# A helical minibinder on a bacterial Nif11 domain-containing protein

The binder covered a surface of helices and loops on its target, a bacterial Nif11 domain-containing protein. One end of this surface offered acidic side chains and exposed backbone, the middle was formed by largely polar loops, and the other end presented a tryptophan and a methionine on the C-terminal helix.

Target sequence: MTFQEYLKQIIPNIDDPKVQGIAKLAADKGFDNLTSAQKYTLETGISDFIMKKCPNCGEEISYEDMAIAIENGHCSYCEHKWQKMQAE

Starting binder sequence: GSEEARRRAEEGYELSRRLYDEAMELLRRYGPRMSERERKVMTATAKQLRILADLFKRQKAMELAREFLEQAARYVREYRRTLERLEREA

Modelled complex:
């Protein structure tokens, strides 16, 4: 999953109309086609949807797993271990 | 053997409980300064610590539980240091 695809996924949950509008533009035309001011506004406005590293193991989190990882408090690998631990 | 297992369980239980209390105190004291994502992650960590305490009390899956406990300890204590530093600089 690319950043652009992830933006499409989170757009409905963005509360600030300015940030949401810029996210829609980026999802349609690409992040690199934004002005510098738009890039700054988008990156700061979506920071709550971004978790690059697992708080538990420190490994990078893919965009495919990122929304779920934020809700779980750890990456999918750590969630698998967590579920295995509880099933034992 | 089983005496060592009981000692490890007691230590894991007590640390899990202390870290749970610390995570809840961080949420109470610093919650308004945390982002929504940071609050979610610390809340998830607190829920995990409660489950870990129960696993140690029952002496279940203690090797994996200890791994998670150690990682949670690093996260909570490093984040506390970060929050306290920012508070002093504000």
């Amino acid at each position: 999953m690319t950043f652009q695809e992830y933006l499409k996924q989170i757009i409905p949950n963005i509360d600030d109309p300015k940030v949401q509008g810029i996210a829609k533009l980026a999802a349609d035309k690409g992040f690199d086609n934004l002005t510098s001011a738009q890039k700054y506004t988008l990156e700061t406005g979506i920071s709550d949807f971004i978790m690059k590293k697992c708080p538990n193991c420190g490994e990078e989190i893919s965009y495919e797993d990122m929304a779920i990882a934020i809700e779980n408090g750890h990456c999918s690998y750590c969630e698998h271990k967590w579920q295995k631990m509880q099933a034992e | 053997g089983s005496e060592e297992a009981r000692r490890r369980a007691e230590e894991g239980y007590e640390l899990s409980r202390r870290l749970y209390d610390e995570a809840m105190e961080l949420l109470r004291r610093y919650g308004p300064r945390m982002s929504e994502r940071e609050r979610k992650v610390m809340t998830a960590t607190a829920k995990q610590l409660r489950i870990l305490a129960d696993l140690f009390k029952r002496q279940k899956a203690m090797e994996l539980a200890r791994e998670f406990l150690e990682q949670a300890a690093r996260y909570v204590r490093e984040y506390r240091r970060t929050l306290e530093r920012l508070e002093r600089e504000a």

The binder's second helix ran from target Asp48 and Glu71 to target Trp82 and Met85. Its third helix lay alongside, reaching from that hydrophobic pair back to target Pro55 and Asn56. All structures and outcomes here were computed predictions, and binding was never measured. Each mutant was made from the running best, initially the starting design.

## Around the target's C-terminal helix

Leu64Ser/Phe68Leu scored far below the starting design. In the binder's third helix, Leu64 had rested against target Met85, while Phe68 had touched target Asn56, Lys81, Trp82 and Met85. The mutant could not be placed reliably, so its contacts were unknown. Both changes removed hydrophobic bulk from the same patch, a plausible cause of the drop.

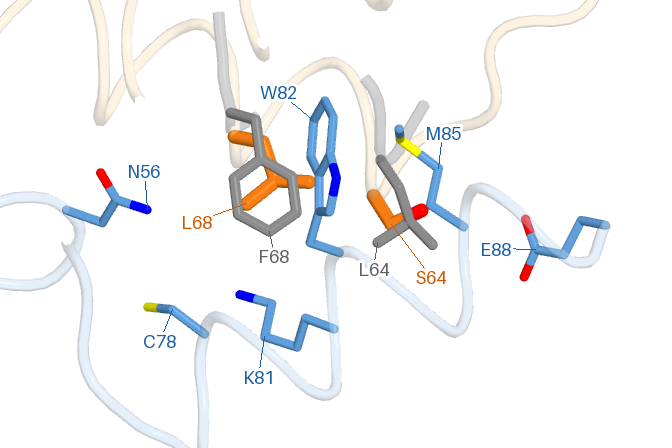
Leu64Ser/Phe68Leu, with old side chains in gray, new ones in orange, and target residues including Asn56, Trp82 and Met85 in blue. Only one of the repeated predictions is pictured each time, with dashes for its possible hydrogen bonds; the discussion ignores those that don't recur across predictions.

Gln48Met/Leu64Glu also fell far below the running best, with no dependable binding geometry. Binder Gln48, in the second helix, had hydrogen-bonded to target His74 and the backbone of target Asn72 while touching Trp82. Methionine cannot donate such bonds, and glutamate would put a charge beside target Met85. Either could have been costly.

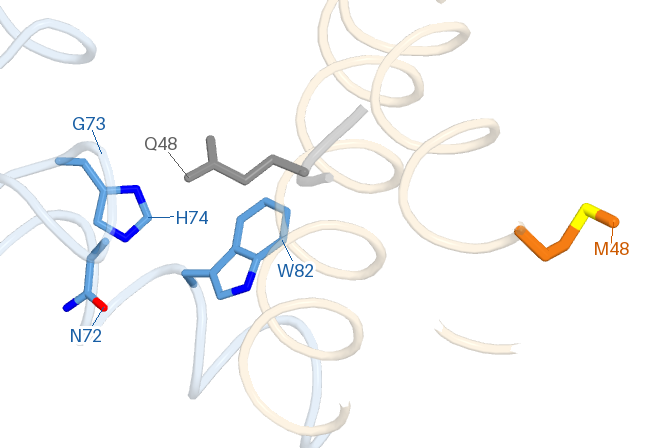
Gln48Met, overlaid on the earlier pose, with target Asn72, His74 and Trp82.

With Ala61Leu/Leu64Arg, the design scored far below the running best. Binder Ala61, in the loop before the third helix, had shared target Met85 with binder Leu64. No trustworthy complex emerged. Leucine may have crowded the loop, or the charged arginine may have made a poor partner for methionine.

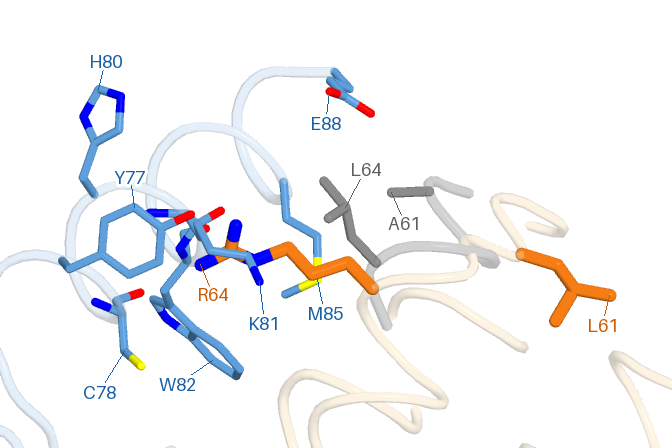
Ala61Leu/Leu64Arg, overlaid on the earlier pose, near target Lys81, Trp82 and Met85.

Glu67Asn/Phe68Tyr, both in the third helix, scored below the running best. Binder Glu67 had formed a salt bridge with target Lys81, whereas asparagine found no lasting partner. The tyrosine kept target Asn56 and Trp82 and added a hydrogen bond to target His74, but lost Lys81 and Met85. Elsewhere, binder Ile51 reached target Gln86 and binder Arg37 left target Met51. The new hydrogen bond apparently did not repay the losses.

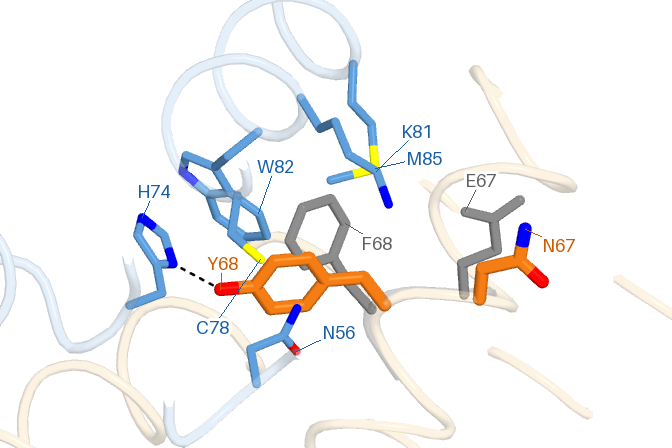
Glu67Asn/Phe68Tyr among target Asn56, His74, Lys81, Trp82 and Met85.

## Along the binder's second helix

Arg37Gln/Leu55Tyr scored far below the running best. Near the start of the second helix, binder Arg37 had hydrogen-bonded to the backbone of target Ser47 and Ile50 and lain against target Asp48, Met51 and Ile70. Binder Leu55, at the other end, had touched target Met85. The mutant's position was uncertain, but glutamine lacks arginine's reach and charge, and tyrosine may have been too bulky.

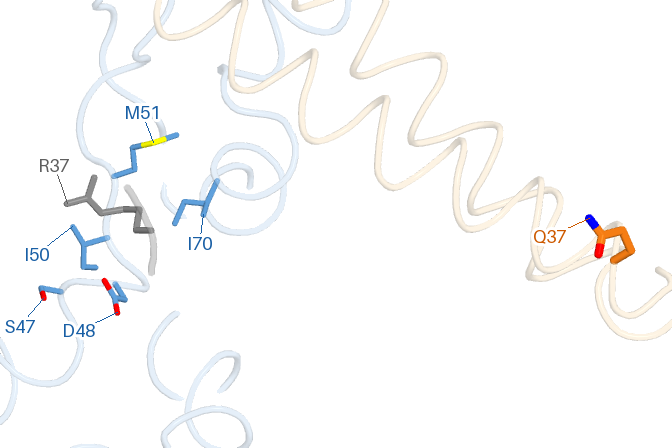
Arg37Gln, superimposed on the earlier pose, with target Ser47, Asp48, Ile50, Met51 and Ile70.

Arg37Gln/Gln71Phe likewise came in far below the running best and gave no reliable arrangement. Besides shortening the arginine, it replaced a third-helix glutamine that had hydrogen-bonded to target Asn56 with a ring unable to do so. The recurrence of Arg37Gln cast suspicion on that change, although it was never tested alone.

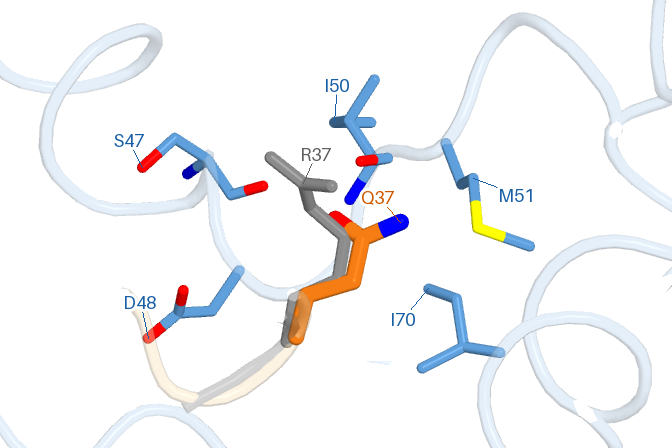
Arg37Gln, laid over the earlier pose, beside target Ser47, Asp48 and Ile50.

The mutant Val41Ala/Phe68Tyr scored far below the running best. Binder Val41 had sat against the target's loop residues Pro55 and Gly73, and the new contacts could not be established. Tyrosine at binder position 68 had earlier allowed a defined complex, so trimming valine to a methyl group may have added to the damage by leaving those loops less covered.

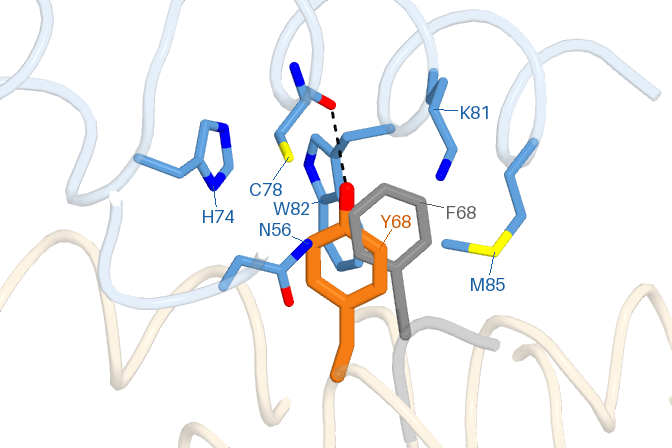
Phe68Tyr with target Asn56, His74, Cys78 and Trp82.

Lys40Asn/Leu52Phe put the design far below the running best, without a credible docked structure. On the second helix, Lys40 had formed a salt bridge with target Glu71, and Leu52 had fitted against target Trp82 and Met85. Neutral asparagine could not preserve the charge pair, and phenylalanine may have overfilled the leucine's space.

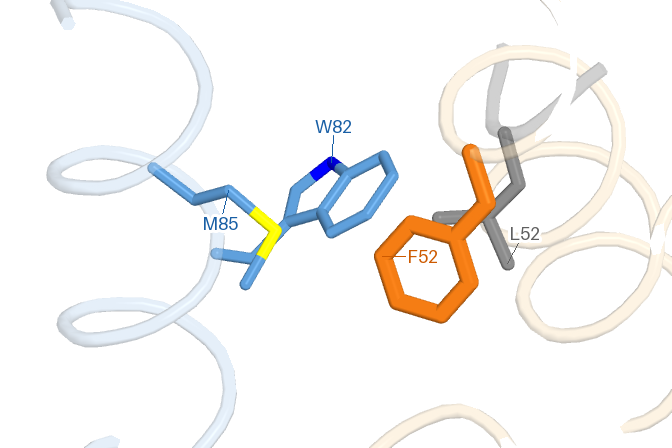
Leu52Phe beside target Trp82 and Met85.

Lys40Trp/Gln48His scored far below the running best as well, and its placement remained unresolved. Tryptophan removed the positive charge facing target Glu71. Histidine can form hydrogen bonds, but its rigid ring may not have reached target Asn72 and His74 as glutamine had. The two effects could not be separated.

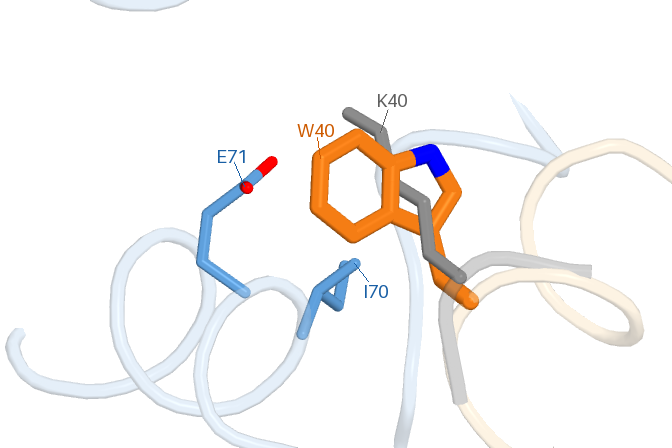
Lys40Trp, overlaid on the earlier pose, with target Ile70 and Glu71.

Ile51Leu/Leu52Met scored below the running best. Both second-helix positions still touched target Trp82, but methionine lacked the contact that Leu52 had made with target Met85. Binder Arg37 also lost target Met51. Since both changes preserved hydrophobic character, the result suggested that side-chain shape mattered here too.

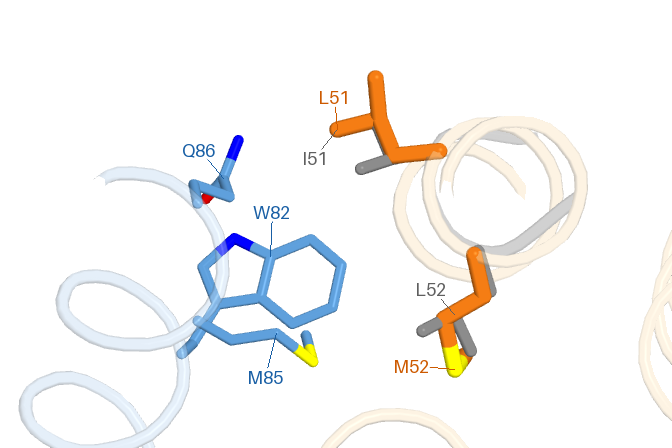
Ile51Leu/Leu52Met near target Trp82, Met85 and Gln86.

## The acidic edge and the central loops

Glu36Gly/Gln71His scored above the starting design and became the running best. Binder Glu36, at the start of the second helix, had held its negative charge near target Asp48. Glycine removed that charge and made a backbone hydrogen bond to the same aspartate. In the third helix, histidine stayed against target Asn56 and hydrogen-bonded to its backbone. Relief of repulsion was a plausible explanation, though either change could have contributed. Both were carried forward.

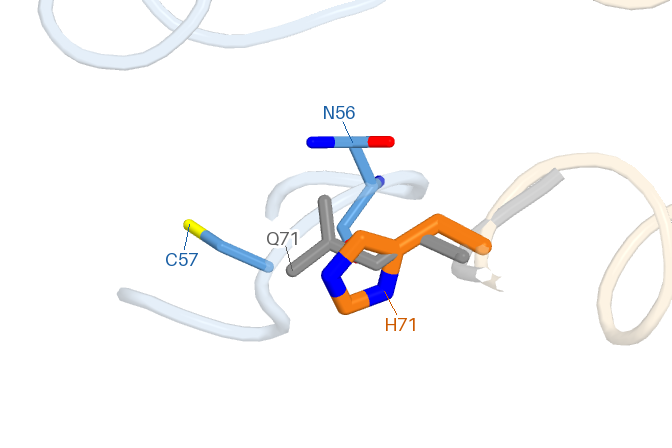
Gln71His beside target Asn56 and Cys57.

Adding Gln48Arg/Lys60Arg lifted the score above the running best. Binder Arg48 kept glutamine's hydrogen bond to the backbone of target Asn72 and added one to that of Gly73. It lay against target His74 and Trp82, although the hydrogen bond to His74 was gone. In the binder's loop, Lys60 had simply touched target Glu88, whereas Arg60 hydrogen-bonded to its backbone. Arginine's length and multiple donors probably suited these backbone oxygens. This mutant became the running best, retaining Gly36 and His71.

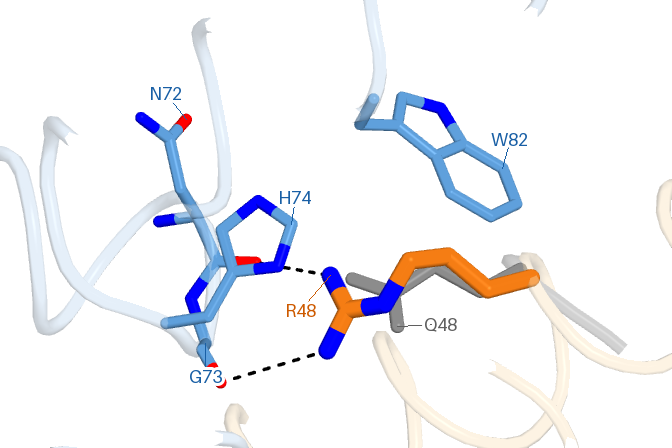
Gln48Arg with target Asn72, Gly73, His74 and Trp82.

## The Met85 patch and neighboring target loops

Leu55Gln/Leu64Phe scored far below the new running best. Both binder leucines had touched target Met85. Glutamine made no persistent contact, while phenylalanine reached target Lys81 and Met85, and binder Phe68 lost Met85. Binder Arg48 traded its bond to target Gly73 for a salt bridge with target Glu79, and binder His71 gained target Cys57. These additions apparently could not offset the disturbed packing around the methionine.

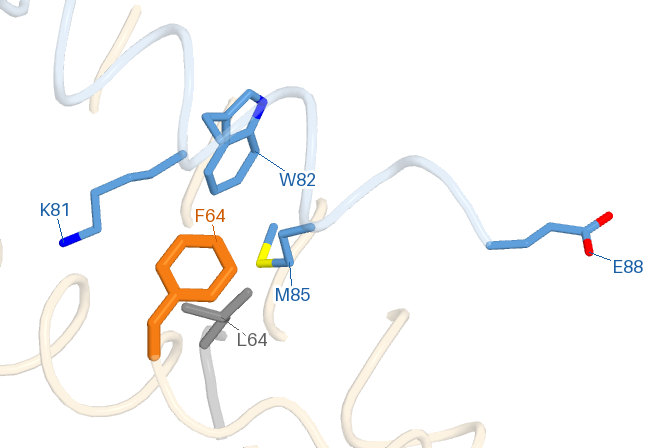
Leu64Phe among target Lys81, Trp82, Met85 and Glu88.

Arg48Met/His71Gln dropped far below the running best, and no convincing complex was predicted. Methionine could not replace arginine's hydrogen bonds to the backbone of target Asn72 and Gly73. The other change restored the original glutamine opposite target Asn56. Because that glutamine had been compatible with a defined interface, methionine seemed the likelier cause.

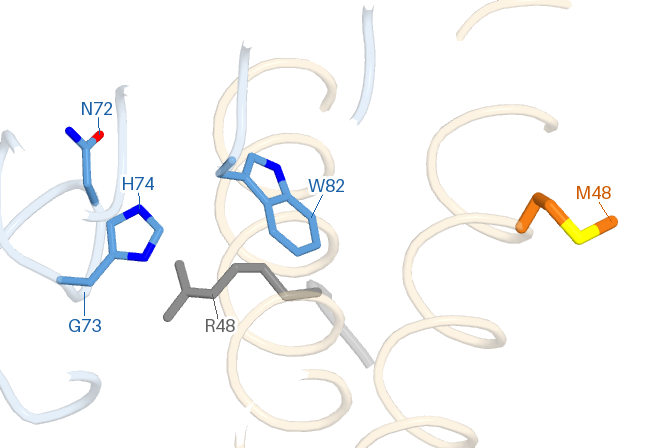
Arg48Met, superimposed on the earlier pose, with target Asn72, Gly73, His74 and Trp82.

Leu64Met/Glu67Gln scored about level with the running best and was not kept. Methionine preserved leucine's contact with target Met85. Glutamine gave up the salt bridge to target Lys81, and binder Arg60 lost its bond to target Glu88. Those polar contacts therefore looked dispensable, unless the methionine had compensated for them.

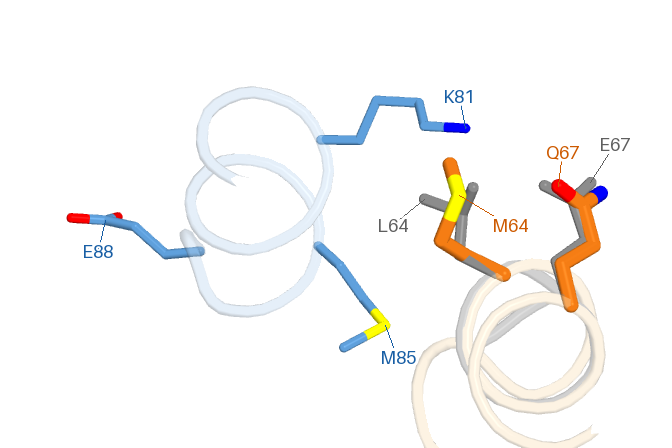
Leu64Met/Glu67Gln near target Lys81, Met85 and Glu88.

## The site around target Asp48

Arg37Tyr/His71Leu scored far below the running best. Tyrosine still touched target Asp48 and Met51, but lost Ile70 and all of arginine's hydrogen bonds. Leucine similarly stayed against target Asn56 without bonding to its backbone. Binder Arg48 also lost its bond to target Gly73, and binder Phe68 lost target Asn56. Simply covering these polar sites appeared to be insufficient.

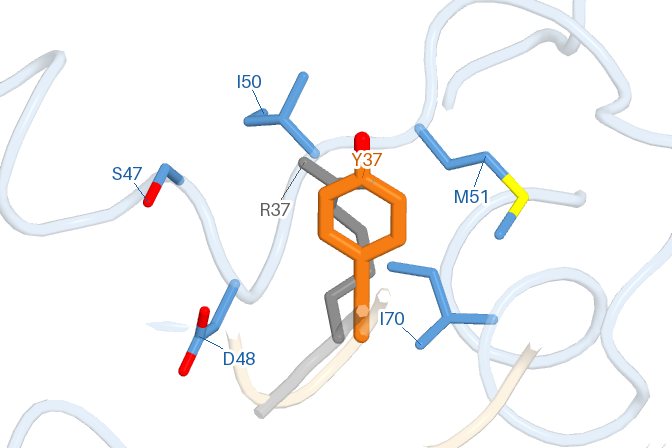
Arg37Tyr with target Ser47, Asp48, Ile50, Met51 and Ile70.

For Arg37Met/Arg48Gln, the score was again far below the running best. Methionine retained the packing against target Asp48, Met51 and Ile70 and the main-chain bond to Asp48, but not the bonds to the backbone of Ser47 and Ile50. Nearby, binder Ser35 lost its hydrogen bond to target Asp48, and binder Lys40 its salt bridge to target Glu71. Binder Gln48 resumed its original contacts, as did Ala61. Arginine's charged tip may thus have organized the region around position 37, although the reversal at 48 could also have hurt.

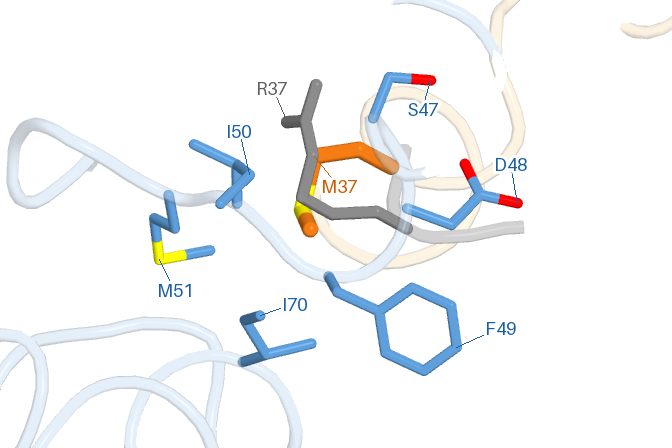
Arg37Met among target Ser47, Asp48, Phe49, Ile50, Met51 and Ile70.

## Between target Asn56 and Trp82

Phe68Tyr/Arg74Leu, in the third helix, scored below the running best. There, binder Phe68 had touched target Asn56, Cys78, Lys81, Trp82 and Met85. Tyrosine again hydrogen-bonded to target His74, this time losing Cys78 and Lys81. Binder Arg74 had only grazed target Asn56, and leucine made no stable contact. Binder Ala61 gained target Met85, but binder Gly36 and Arg48 lost their bonds to target Asp48 and Gly73, respectively. Accommodating the hydroxyl may have shifted the ring unfavorably.

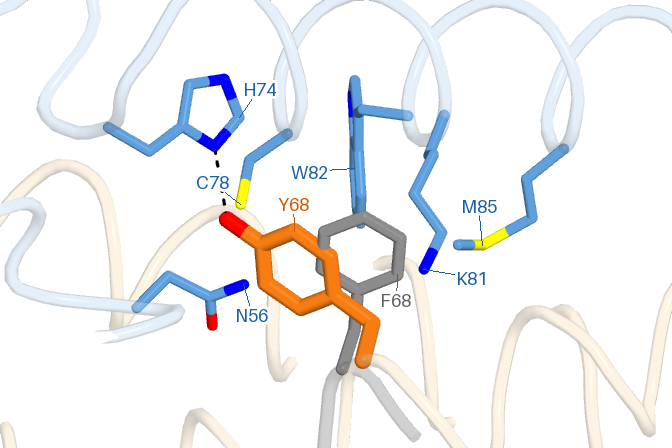
Phe68Tyr beside target Asn56, His74, Cys78, Lys81, Trp82 and Met85.

Leu64Phe/Phe68Ala landed far below the running best. Alanine kept only target Trp82, while the new ring at binder position 64 touched target Lys81, Trp82 and Met85. Binder Arg48 exchanged its bond to target Asn72 for one to Asn56, and binder Ala44 met target Gly73. Binder Leu52 lost target Met85, and binder Arg60 its bond to target Glu88. A ring one helical turn away apparently could not stand in for Phe68.

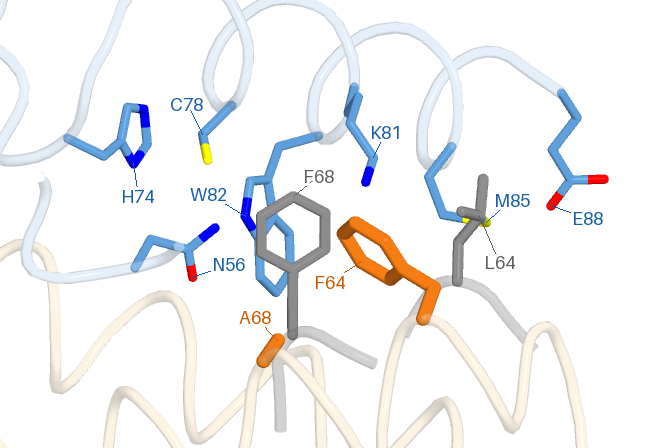
Leu64Phe/Phe68Ala with target Asn56, Cys78, Lys81, Trp82 and Met85.

## The whole interface

The best design overall was Glu36Gly/Gln48Arg/Lys60Arg/Gln71His. It scored far above the starting design, and its interface was predicted with confidence.

Final binder sequence: GSEEARRRAEEGYELSRRLYDEAMELLRRYGPRMSGRERKVMTATAKRLRILADLFKRQRAMELAREFLEHAARYVREYRRTLERLEREA

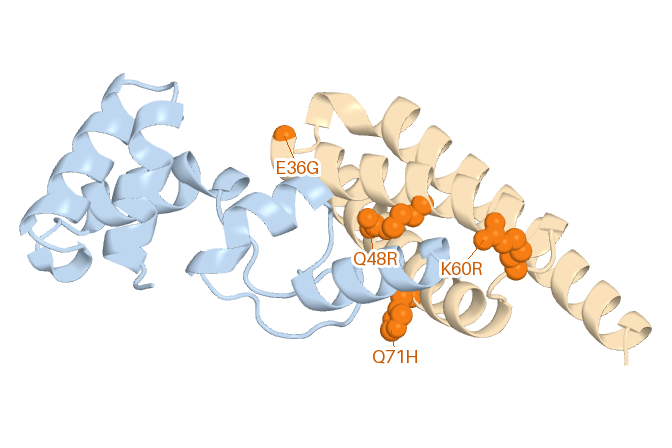
The final complex, with the target in pale blue, the binder in pale orange, and side chains that differ from the start as orange spheres.

Because changes came in pairs, the preferences of single positions remained inferences. Over the acidic edge and central loops, the predictions favored hydrogen-bond donors that reached the target's backbone: binder Arg37 for Ser47 and Ile50, binder Arg48 for Asn72 and Gly73, and binder His71 for Asn56. The favored design also had Gly36 beside target Asp48, Lys40 opposite target Glu71, and Val41 against target Pro55.

Around target Trp82 and Met85, the predictions favored a closely fitted hydrophobic cluster of binder Ile51, Leu52, Leu55 and Phe68, with leucine or methionine at 64. The polar contacts of binder Arg60 and Glu67 appeared less important. The predictions argued against an acidic residue beside target Asp48, replacing the arginines at binder positions 37 and 48, putting polar or aromatic residues at 55 or 64, and either shrinking Phe68 or giving it a hydroxyl.